The target is 3-dehydroquinate dehydratase from Candidatus Vidania fulgoroideae; the chain used here may be only one domain of it.

Target sequence: MKKILIINGPNINMLGIREPKKYGKNKLSYINNKIKEKFEKKIKLFFFQSNSEEKIIKKIHKSYKKINYIIINPAGFSYNSYSILDAMLSVDIKYIEVHITNIFSRKDRDRSIFSRNAICIISGMGYMGYISALKFLIKI

Starting minibinder: MKFPPDSSFTVAPRDRATGRLYRLRADANGSEENPTDDPRVLDFFRDVLRLAREAGFKPGRVRVNPDEIELVR

Predicted complex (target, then binder):
């Protein structure tokens, strides 16, 4: 059974609270529970969310040799957290990059430092992006 | 979960052997994907489109575009 860690970066804990027309009405805890229920017979799932770069880095380090794949939504850290990127690369855990909104709607202006090394990139599917990522990881 | 009124999405699995991204890009006017004959990638794109339709997104005809994704440094 694959062990998969889902990491959500800054302010993702505000899902279902801020701008529900833009980000959806479902709170992060509800989303995590629905994902867990859907996949718990196939995958061992772990969830982590933090606004702190340091806490995310520590979580990635603790995943070394214990986690098969990471799904990361770096949120605001997508553009500037080379420290998190270096942590991901140092543990040699393959990862999928997920974004709730489509950060790539304008090719020449939206970038993420995480995309180059991701084994899959999913942007703009709302919370279904996490489900799509898990379906991808089951098949490989 | 609903897509916003101006929703679009991009899904890009990477081929592990070559490092190439296969891109599915969709918006309210339609969708496009890079050419591939890999059945695993095609099956994944079909799953993604099915999930999007269940969530209320109605992409147009799937189109193939081999060079839609540029890697970011």
């Amino acid at each position: 059974m694959k062990k998969i860690l889902i990491i959500n970066g800054p302010n993702i804990n505000m899902l279902g609270i801020r701008e529900p027309k833009k980000y959806g009405k479902n709170k992060l805890s509800y989303i995590n529970n629905k994902i867990k229920e859907k996949f718990e017979k196939k995958i061992k799932l772990f969830f982590f969310q933090s606004n702190s770069e340091e806490k995310i880095i520590k979580k990635i380090h603790k995943s070394y040799k214990k986690i098969n794949y990471i799904i990361i939504n770096p949120a605001g850290f997508s553009y500037n957290s080379y420290s998190i990127l270096d942590a991901m690369l140092s543990v040699d855990i393959k990862y999928i990059e997920v974004h709730i909104t489509n950060i790539f709607s304008r090719k020449d202006r939206d970038r993420s430092i995480f995309s180059r090394n991701a084994i899959c990139i999913i942007s703009g599917m709302g919370y279904m992006g996490y489900i799509s990522a898990l379906k991808f990881l089951i098949k490989i | 979960m609903k897509f916003p009124p101006d929703s679009s999405f991009t899904v890009a699995p990477r081929d592990r052997a070559t490092g190439r991204l296969y891109r599915l890009r969709a918006d309210a006017n339609g969708s496009e994907e890079n050419p591939t004959d890999d059945p695993r990638v095609l099956d994944f794109f079909r799953d993604v489109l099915r999930l999007a339709r269940e969530a209320g997104f109605k992409p147009g005809r799937v189109r193939v575009n081999p060079d839609e994704i540029e890697l970011v440094r």

The structures, and the direction in which each change shifts binding, are computed predictions that no measurement has confirmed.

## Round 1: A52E/A55P

Binding to the target after A52E/A55P, made on the starting design as the parent sequence, is predicted to be much reduced, and the parent is kept. Both positions lie on the binder's first helix. In the parent, A55 rests against the target's M128, while A52 only grazes M125. The modelled complex of the variant is too uncertain for the new contacts of E52 and P55 to be read. A likely contributor is the proline, which fits poorly inside a helix, though the two mutations are not separated.

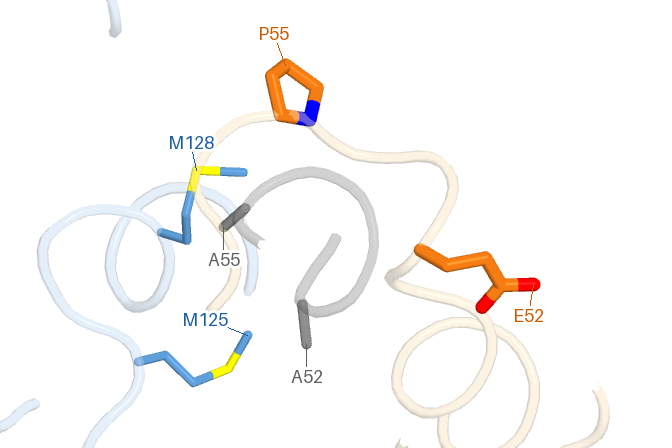
A52E and A55P (orange) over the original alanines (gray), with target residues M125 and M128 in blue; the variant is laid onto the earlier design's pose. Here and below, any dashes link polar atoms that lie close in one sampled model; only those that persist from model to model count as bonds in the text.

## Round 2: V11F/P13L

When V11F/P13L is introduced, the modelled complex with the target is far weaker, so the parent sequence stays as it was. Both residues belong to the binder's first strand. V11 sits against the target's I122, and P13 against C120 and F136. Both replacements are hydrophobic, so greasiness is not what is lost. Size may be the difficulty, since phenylalanine is much bulkier than valine, but the variant has no dependable placement from which to check this.

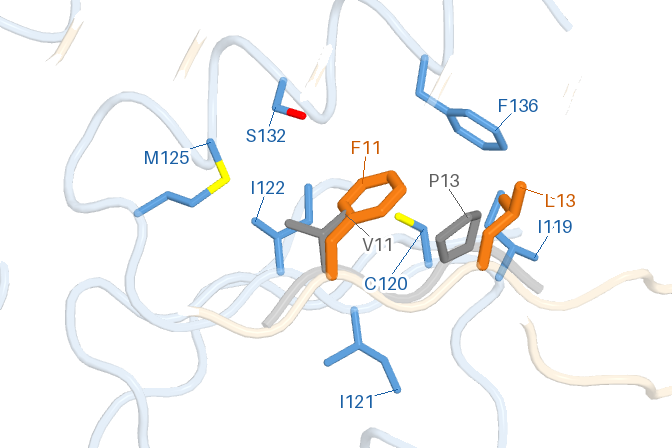
V11F and P13L beside target residues including C120, I122 and F136.

## Round 3: F3S/T10N/R73T

Given F3S/T10N/R73T, the model expects binding that is diminished, and the parent sequence is retained. F3, in the binder's N-terminal loop, covers the target's M125; S3 has no lasting contact with the target. On the first strand, N10 keeps the backbone pairing with S123 and adds a hydrogen bond to N102. R73, at the C-terminus, has only a marginal contact with R116, which T73 loses. Elsewhere, the binder's M1 now reaches Y30. The loss at position 3 is the likeliest reason, because serine is too small and polar to replace an aromatic ring against methionine.

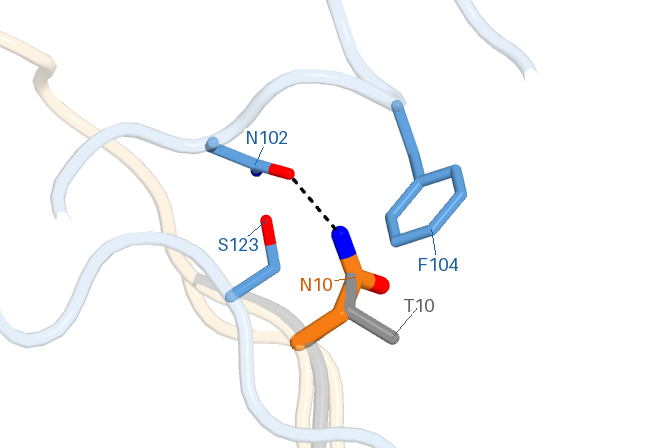
T10N beside target residues N102, F104 and S123.

## Round 4: S8A/R25S

With S8A/R25S, the binder's predicted hold on the target loosens, and the parent sequence carries on unchanged. S8 lies in the loop before the first strand and hydrogen-bonds to the target's N102. A8 still reaches N102, but through its backbone. R25, on the second strand, has no steady contact with the target, and neither does S25. Alanine has no side-chain hydroxyl to offer a polar partner, which may account for the drop, although R25S is not tested alone.

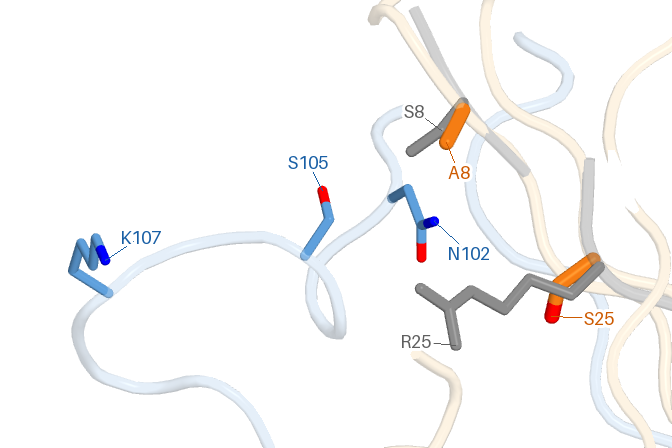
S8A and R25S, with target residues N102, S105 and K107.

## Round 5: P13A/A28S/N34A/R50A

The P13A/A28S/N34A/R50A change seems, by prediction, to hurt, and the parent sequence is kept. At position 13, the proline's contact with C120 and F136 shrinks to a slight touch on I119 and C120. The other three positions have no steady contact with the target before or after. Yet the model also shows gains on the same strand: T10 hydrogen-bonds to N102 and rests on F104, and A12 settles against I121. The contacts therefore do not explain the loss, and the cause may lie in any of the four mutations.

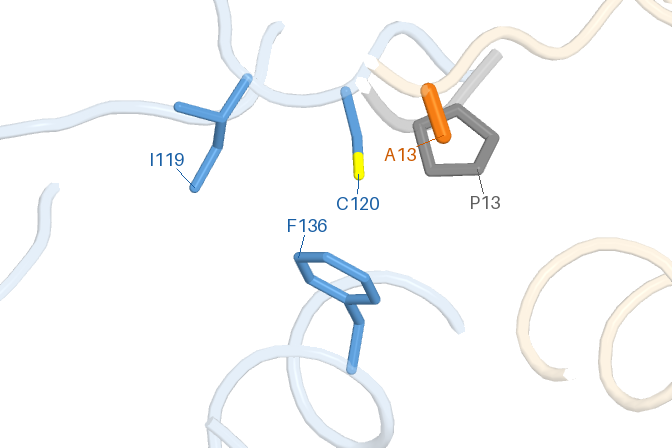
P13A beside target residues I119, C120 and F136.

## Round 6: P4A/F9I/E68D/L71F

For the P4A/F9I/E68D/L71F variant, we'd expect binding to be weaker than the parent sequence's, so none of the four is carried forward. P4 gives up a marginal contact with K21 and K22. On the first strand, I9 covers the same target residues as F9, G124 and M125. E68 has no steady contact, and D68 has none either. L71, in the C-terminal loop, is also free of the target, whereas F71 lies against F104 and I121. S8 gains a hydrogen bond to S105, and T10 gains one to N102 along with contact to F104, while P13 loses C120. With more gained than lost, the contact pattern does not account for the result.

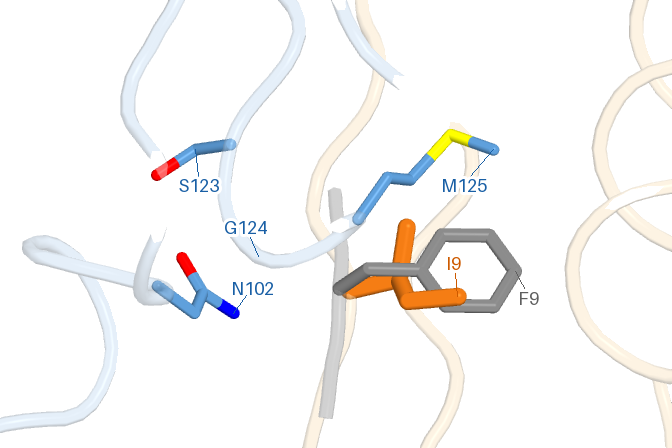
F9I beside target residues G124 and M125, with N102 and S123 nearby.

## Round 7: P13A/A55N

Binding to the target after P13A/A55N is predicted to be improved, and this variant becomes the parent sequence. A13 again has only a light touch on I119 and C120, having given up F136. As in round 5, T10 bonds to N102 and meets F104, and A12 rests on I121. On the helix, N55 keeps the contact with M128 that A55 had. Losing the rigid proline may let the strand settle more closely, but the same gains accompanied a loss in round 5, so P13A cannot be credited by itself.

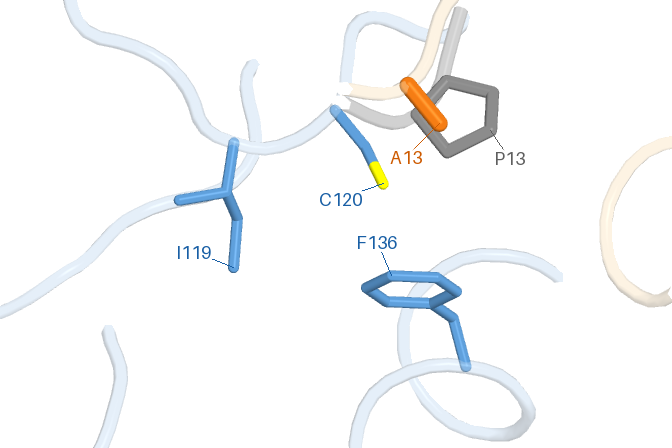
P13A, here paired with A55N, beside target residues I119, C120 and F136.

## Round 8: F3Q/F9L/D43E

When F3Q/F9L/D43E is introduced, the modelled complex with the target is far weaker, and the parent from round 7 stands. In that parent, F3 lies against M125 and M128, F9 covers G124 and M125, and D43 on the helix forms a salt bridge with K139. The variant's pose is not reliable enough to show what replaces them. D43E keeps the negative charge, so the more suspect step is F3Q, which puts a polar amide where an aromatic ring met two methionines. That remains an inference from a combined change.

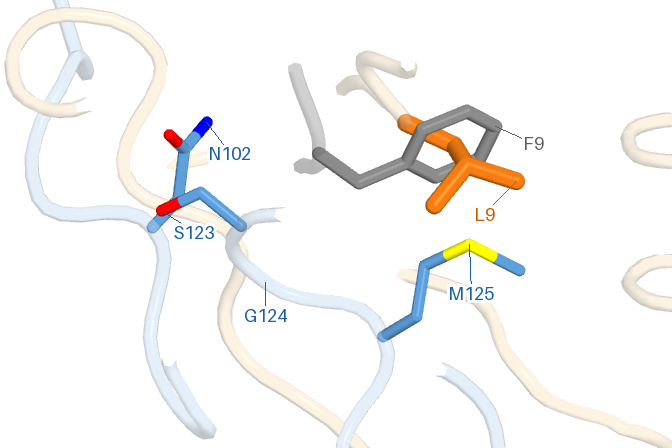
F9L laid onto the earlier design's pose, with target residues N102, S123, G124 and M125.

## Round 9: T10S/R40Y

Given T10S/R40Y, the model expects binding that is greatly diminished, so the parent sequence does not change. S10 keeps its contact with F104 and its backbone pairing with S123, but the hydrogen bond to N102 disappears. R40, near the start of the helix, grazes F136 and I140; Y40 makes a fuller contact with I140 alone. One lost hydrogen bond may matter, but the contacts do not explain so large a drop.

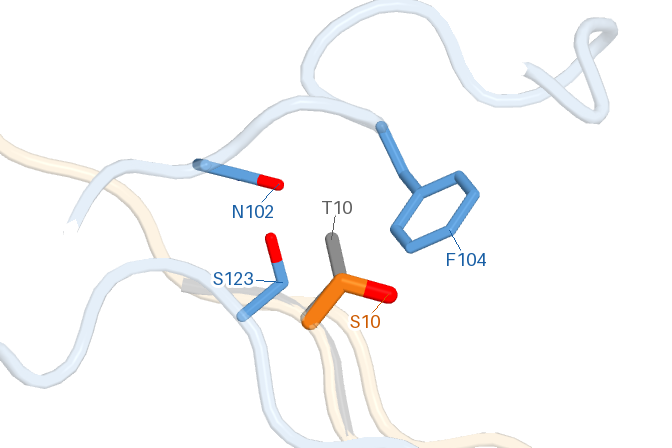
T10S beside target residues N102, F104 and S123.

## Round 10: R40Q/E70L/L71F

With R40Q/E70L/L71F, the binder's predicted hold on the target tightens, and the variant becomes the new parent sequence. Q40 sits properly against F136 and I140, where R40 only skimmed them. In the C-terminal loop, L70 makes a faint contact with I121, and F71 reaches R116, where L71 had no steady contact. R14 loses one of its hydrogen bonds, the one to the backbone of S115. Swapping a charged side chain for a neutral one beside F136 and I140 may help, but the three mutations are not separated.

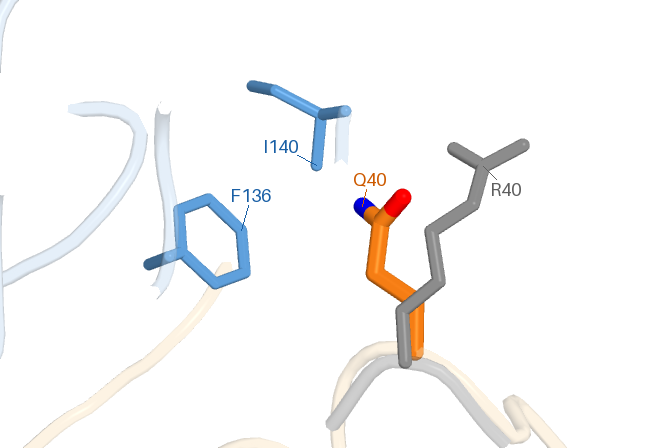
R40Q beside target residues F136 and I140.

## Round 11: S8M/R14I/F71Y/V72E

The S8M/R14I/F71Y/V72E change seems, by prediction, to hurt badly, and the parent from round 10 is kept. In it, S8 hydrogen-bonds to N102. R14 uses its side chain to bond to the backbone of R116 and A118, while its own backbone pairs with I119. F71 rests on R116, and V72 grazes the same residue. No trustworthy pose emerges for the variant. Isoleucine cannot form the side-chain hydrogen bonds that arginine makes, a plausible part of the loss among four simultaneous changes.

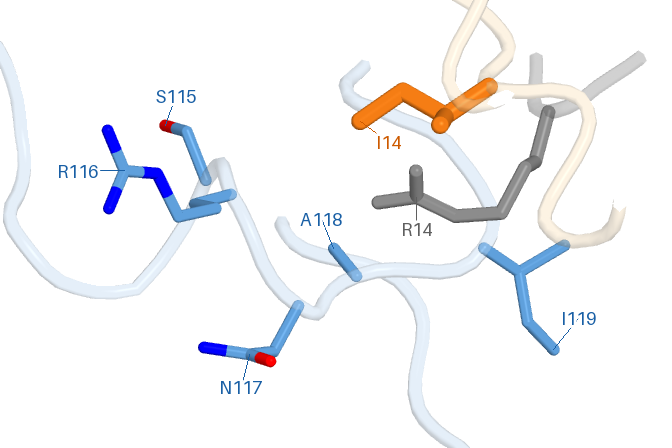
R14I beside target residues S115, R116, N117, A118 and I119.

## Round 12: N29E/N34G

For the N29E/N34G variant, we'd expect binding to be much weaker than the parent sequence's, which therefore remains in place. Both residues lie in binder loops away from the target, and neither the old nor the new side chains have a steady contact with it. The interface offers no explanation. An effect on the binder's own fold is possible, but nothing here shows it.

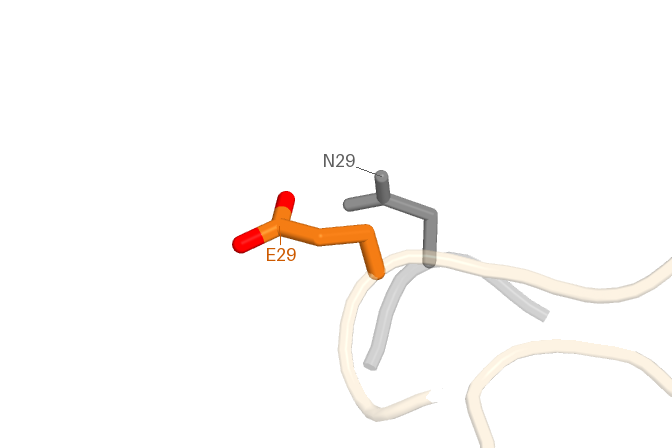
N29E in its binder loop, with no target residue close enough to be drawn.

## Round 13: V48A/G60K

Binding to the target after V48A/G60K is predicted to be much reduced, and the parent sequence is again retained. V48 faces the target's M125 from the helix, and A48 still meets it. G60, in a loop, has no steady contact, and K60 makes none. The contacts give no reason for the size of the drop, and the pair does not show which mutation is responsible.

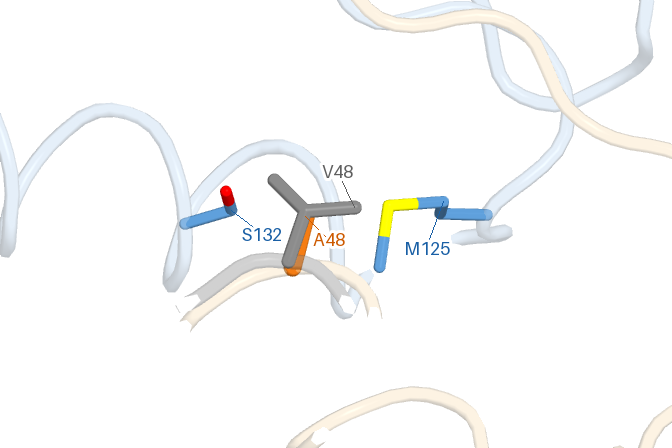
V48A, tested with G60K, beside target residues M125 and S132.

## Round 14: F3L/Q40L

When F3L/Q40L is introduced, the modelled complex with the target is weaker, and the parent sequence holds. L3 keeps M125 but loses M128, which F3 also touched. L40 covers F136 and I140 just as Q40 did. Leucine is smaller than phenylalanine and has no aromatic ring, which fits the narrower contact at position 3 and may explain the decline.

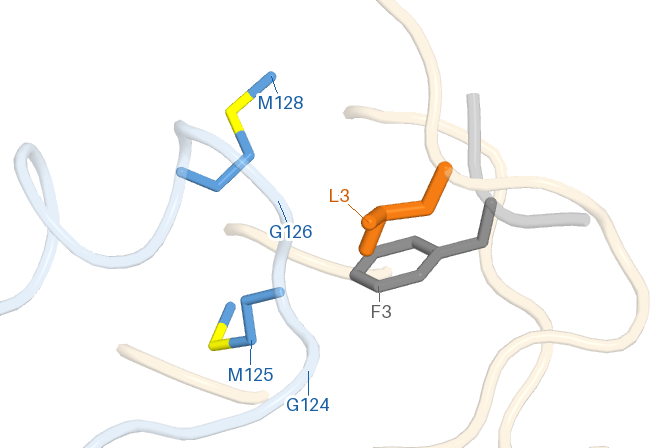
F3L beside target residues G124, M125, G126 and M128.

## Round 15: R25Q/N55K/E68Q/F71L

Given R25Q/N55K/E68Q/F71L, the model expects binding that is greatly diminished, so the parent sequence is unchanged. R25 gives up a marginal contact with S105, and E68 one with K107. K55 stays against M128, as N55 did. F71 had rested on R116, but L71 has no steady contact. Losing that aromatic surface is the clearest change and a reasonable suspect, though four mutations arrive together.

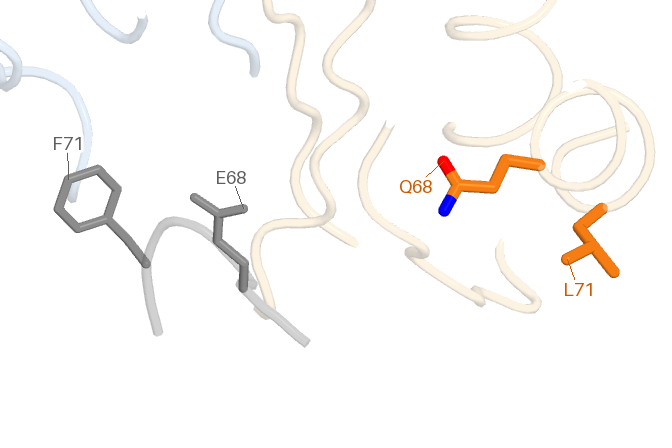
F71L and E68Q, with the old binder laid onto the new pose and no target residue close enough to be drawn.

## Round 16: D37T/V48A/E68L/V72D

With D37T/V48A/E68L/V72D, the binder's predicted hold on the target tightens, and the variant becomes the parent sequence. A48 keeps the contact with M125. Position 37 is clear of the target before and after. L68 drops the slight contact with K107, and D72 drops the one with R116. Nothing in these changes explains the gain. V48A also appeared in round 13's losing pair, so its effect evidently depends on its companions or is outweighed by them.

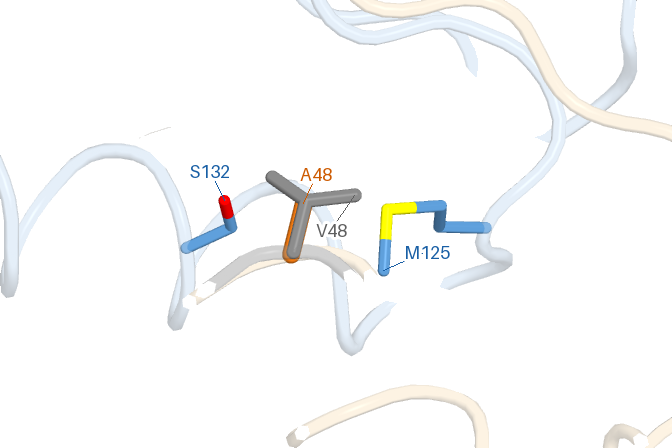
V48A, tested with D37T, E68L and V72D, beside target residues M125 and S132.

## The resulting design

The design from round 16 is the best overall, and its predicted binding is far stronger than the starting design's.

Final sequence: MKFPPDSSFTVAARDRATGRLYRLRADANGSEENPTTDPQVLDFFRDALRLARENGFKPGRVRVNPDLILFDR

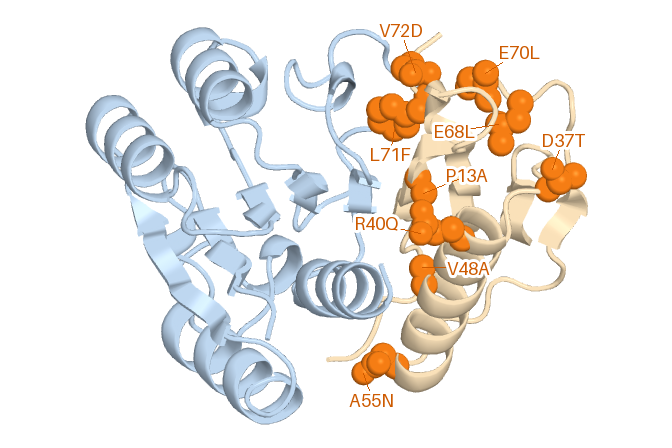
The whole final complex, with the target in pale blue, the binder in pale orange, and the side chains that differ from the start as orange spheres.

## What this target wants from a binder

The predictions favor a binder strand that pairs with the target's exposed strand. In the final model, the backbones of T10, A12 and R14 bond to S123, I121 and I119. The side chains of S8 and T10 add hydrogen bonds to N102, and R14 adds bonds to the backbone of R116 and A118. Every replacement tried at positions 8, 10 and 14 belongs to a losing combination, so these residues are best left alone, though none was tested singly.

Around the strand, the target offers a greasy surface rich in methionine. An aromatic side chain at position 3 suits M125: serine, glutamine and leucine all appear in weaker variants. Phenylalanine at 9 looks equally worth keeping, though less certainly. At 71, phenylalanine features in one gain and one loss, while tyrosine and leucine appear only in losses. F44 and L51 also cover hydrophobic target residues, but were never varied.

On the helix, an acid at 43 answers the positive charge of K139, and its one replacement, glutamate, came in a losing set. Position 40 favors neutral glutamine, which lies against F136 and I140. Position 55 accepts asparagine, whereas proline and lysine occur in weaker variants. Small residues serve at 13 and 48, but only in some combinations.

What to avoid is polar or undersized replacements at position 3, proline within the helix, and the assumption that residues far from the target are free to change. N29E/N34G touches nothing on the target, yet is predicted to cost a great deal.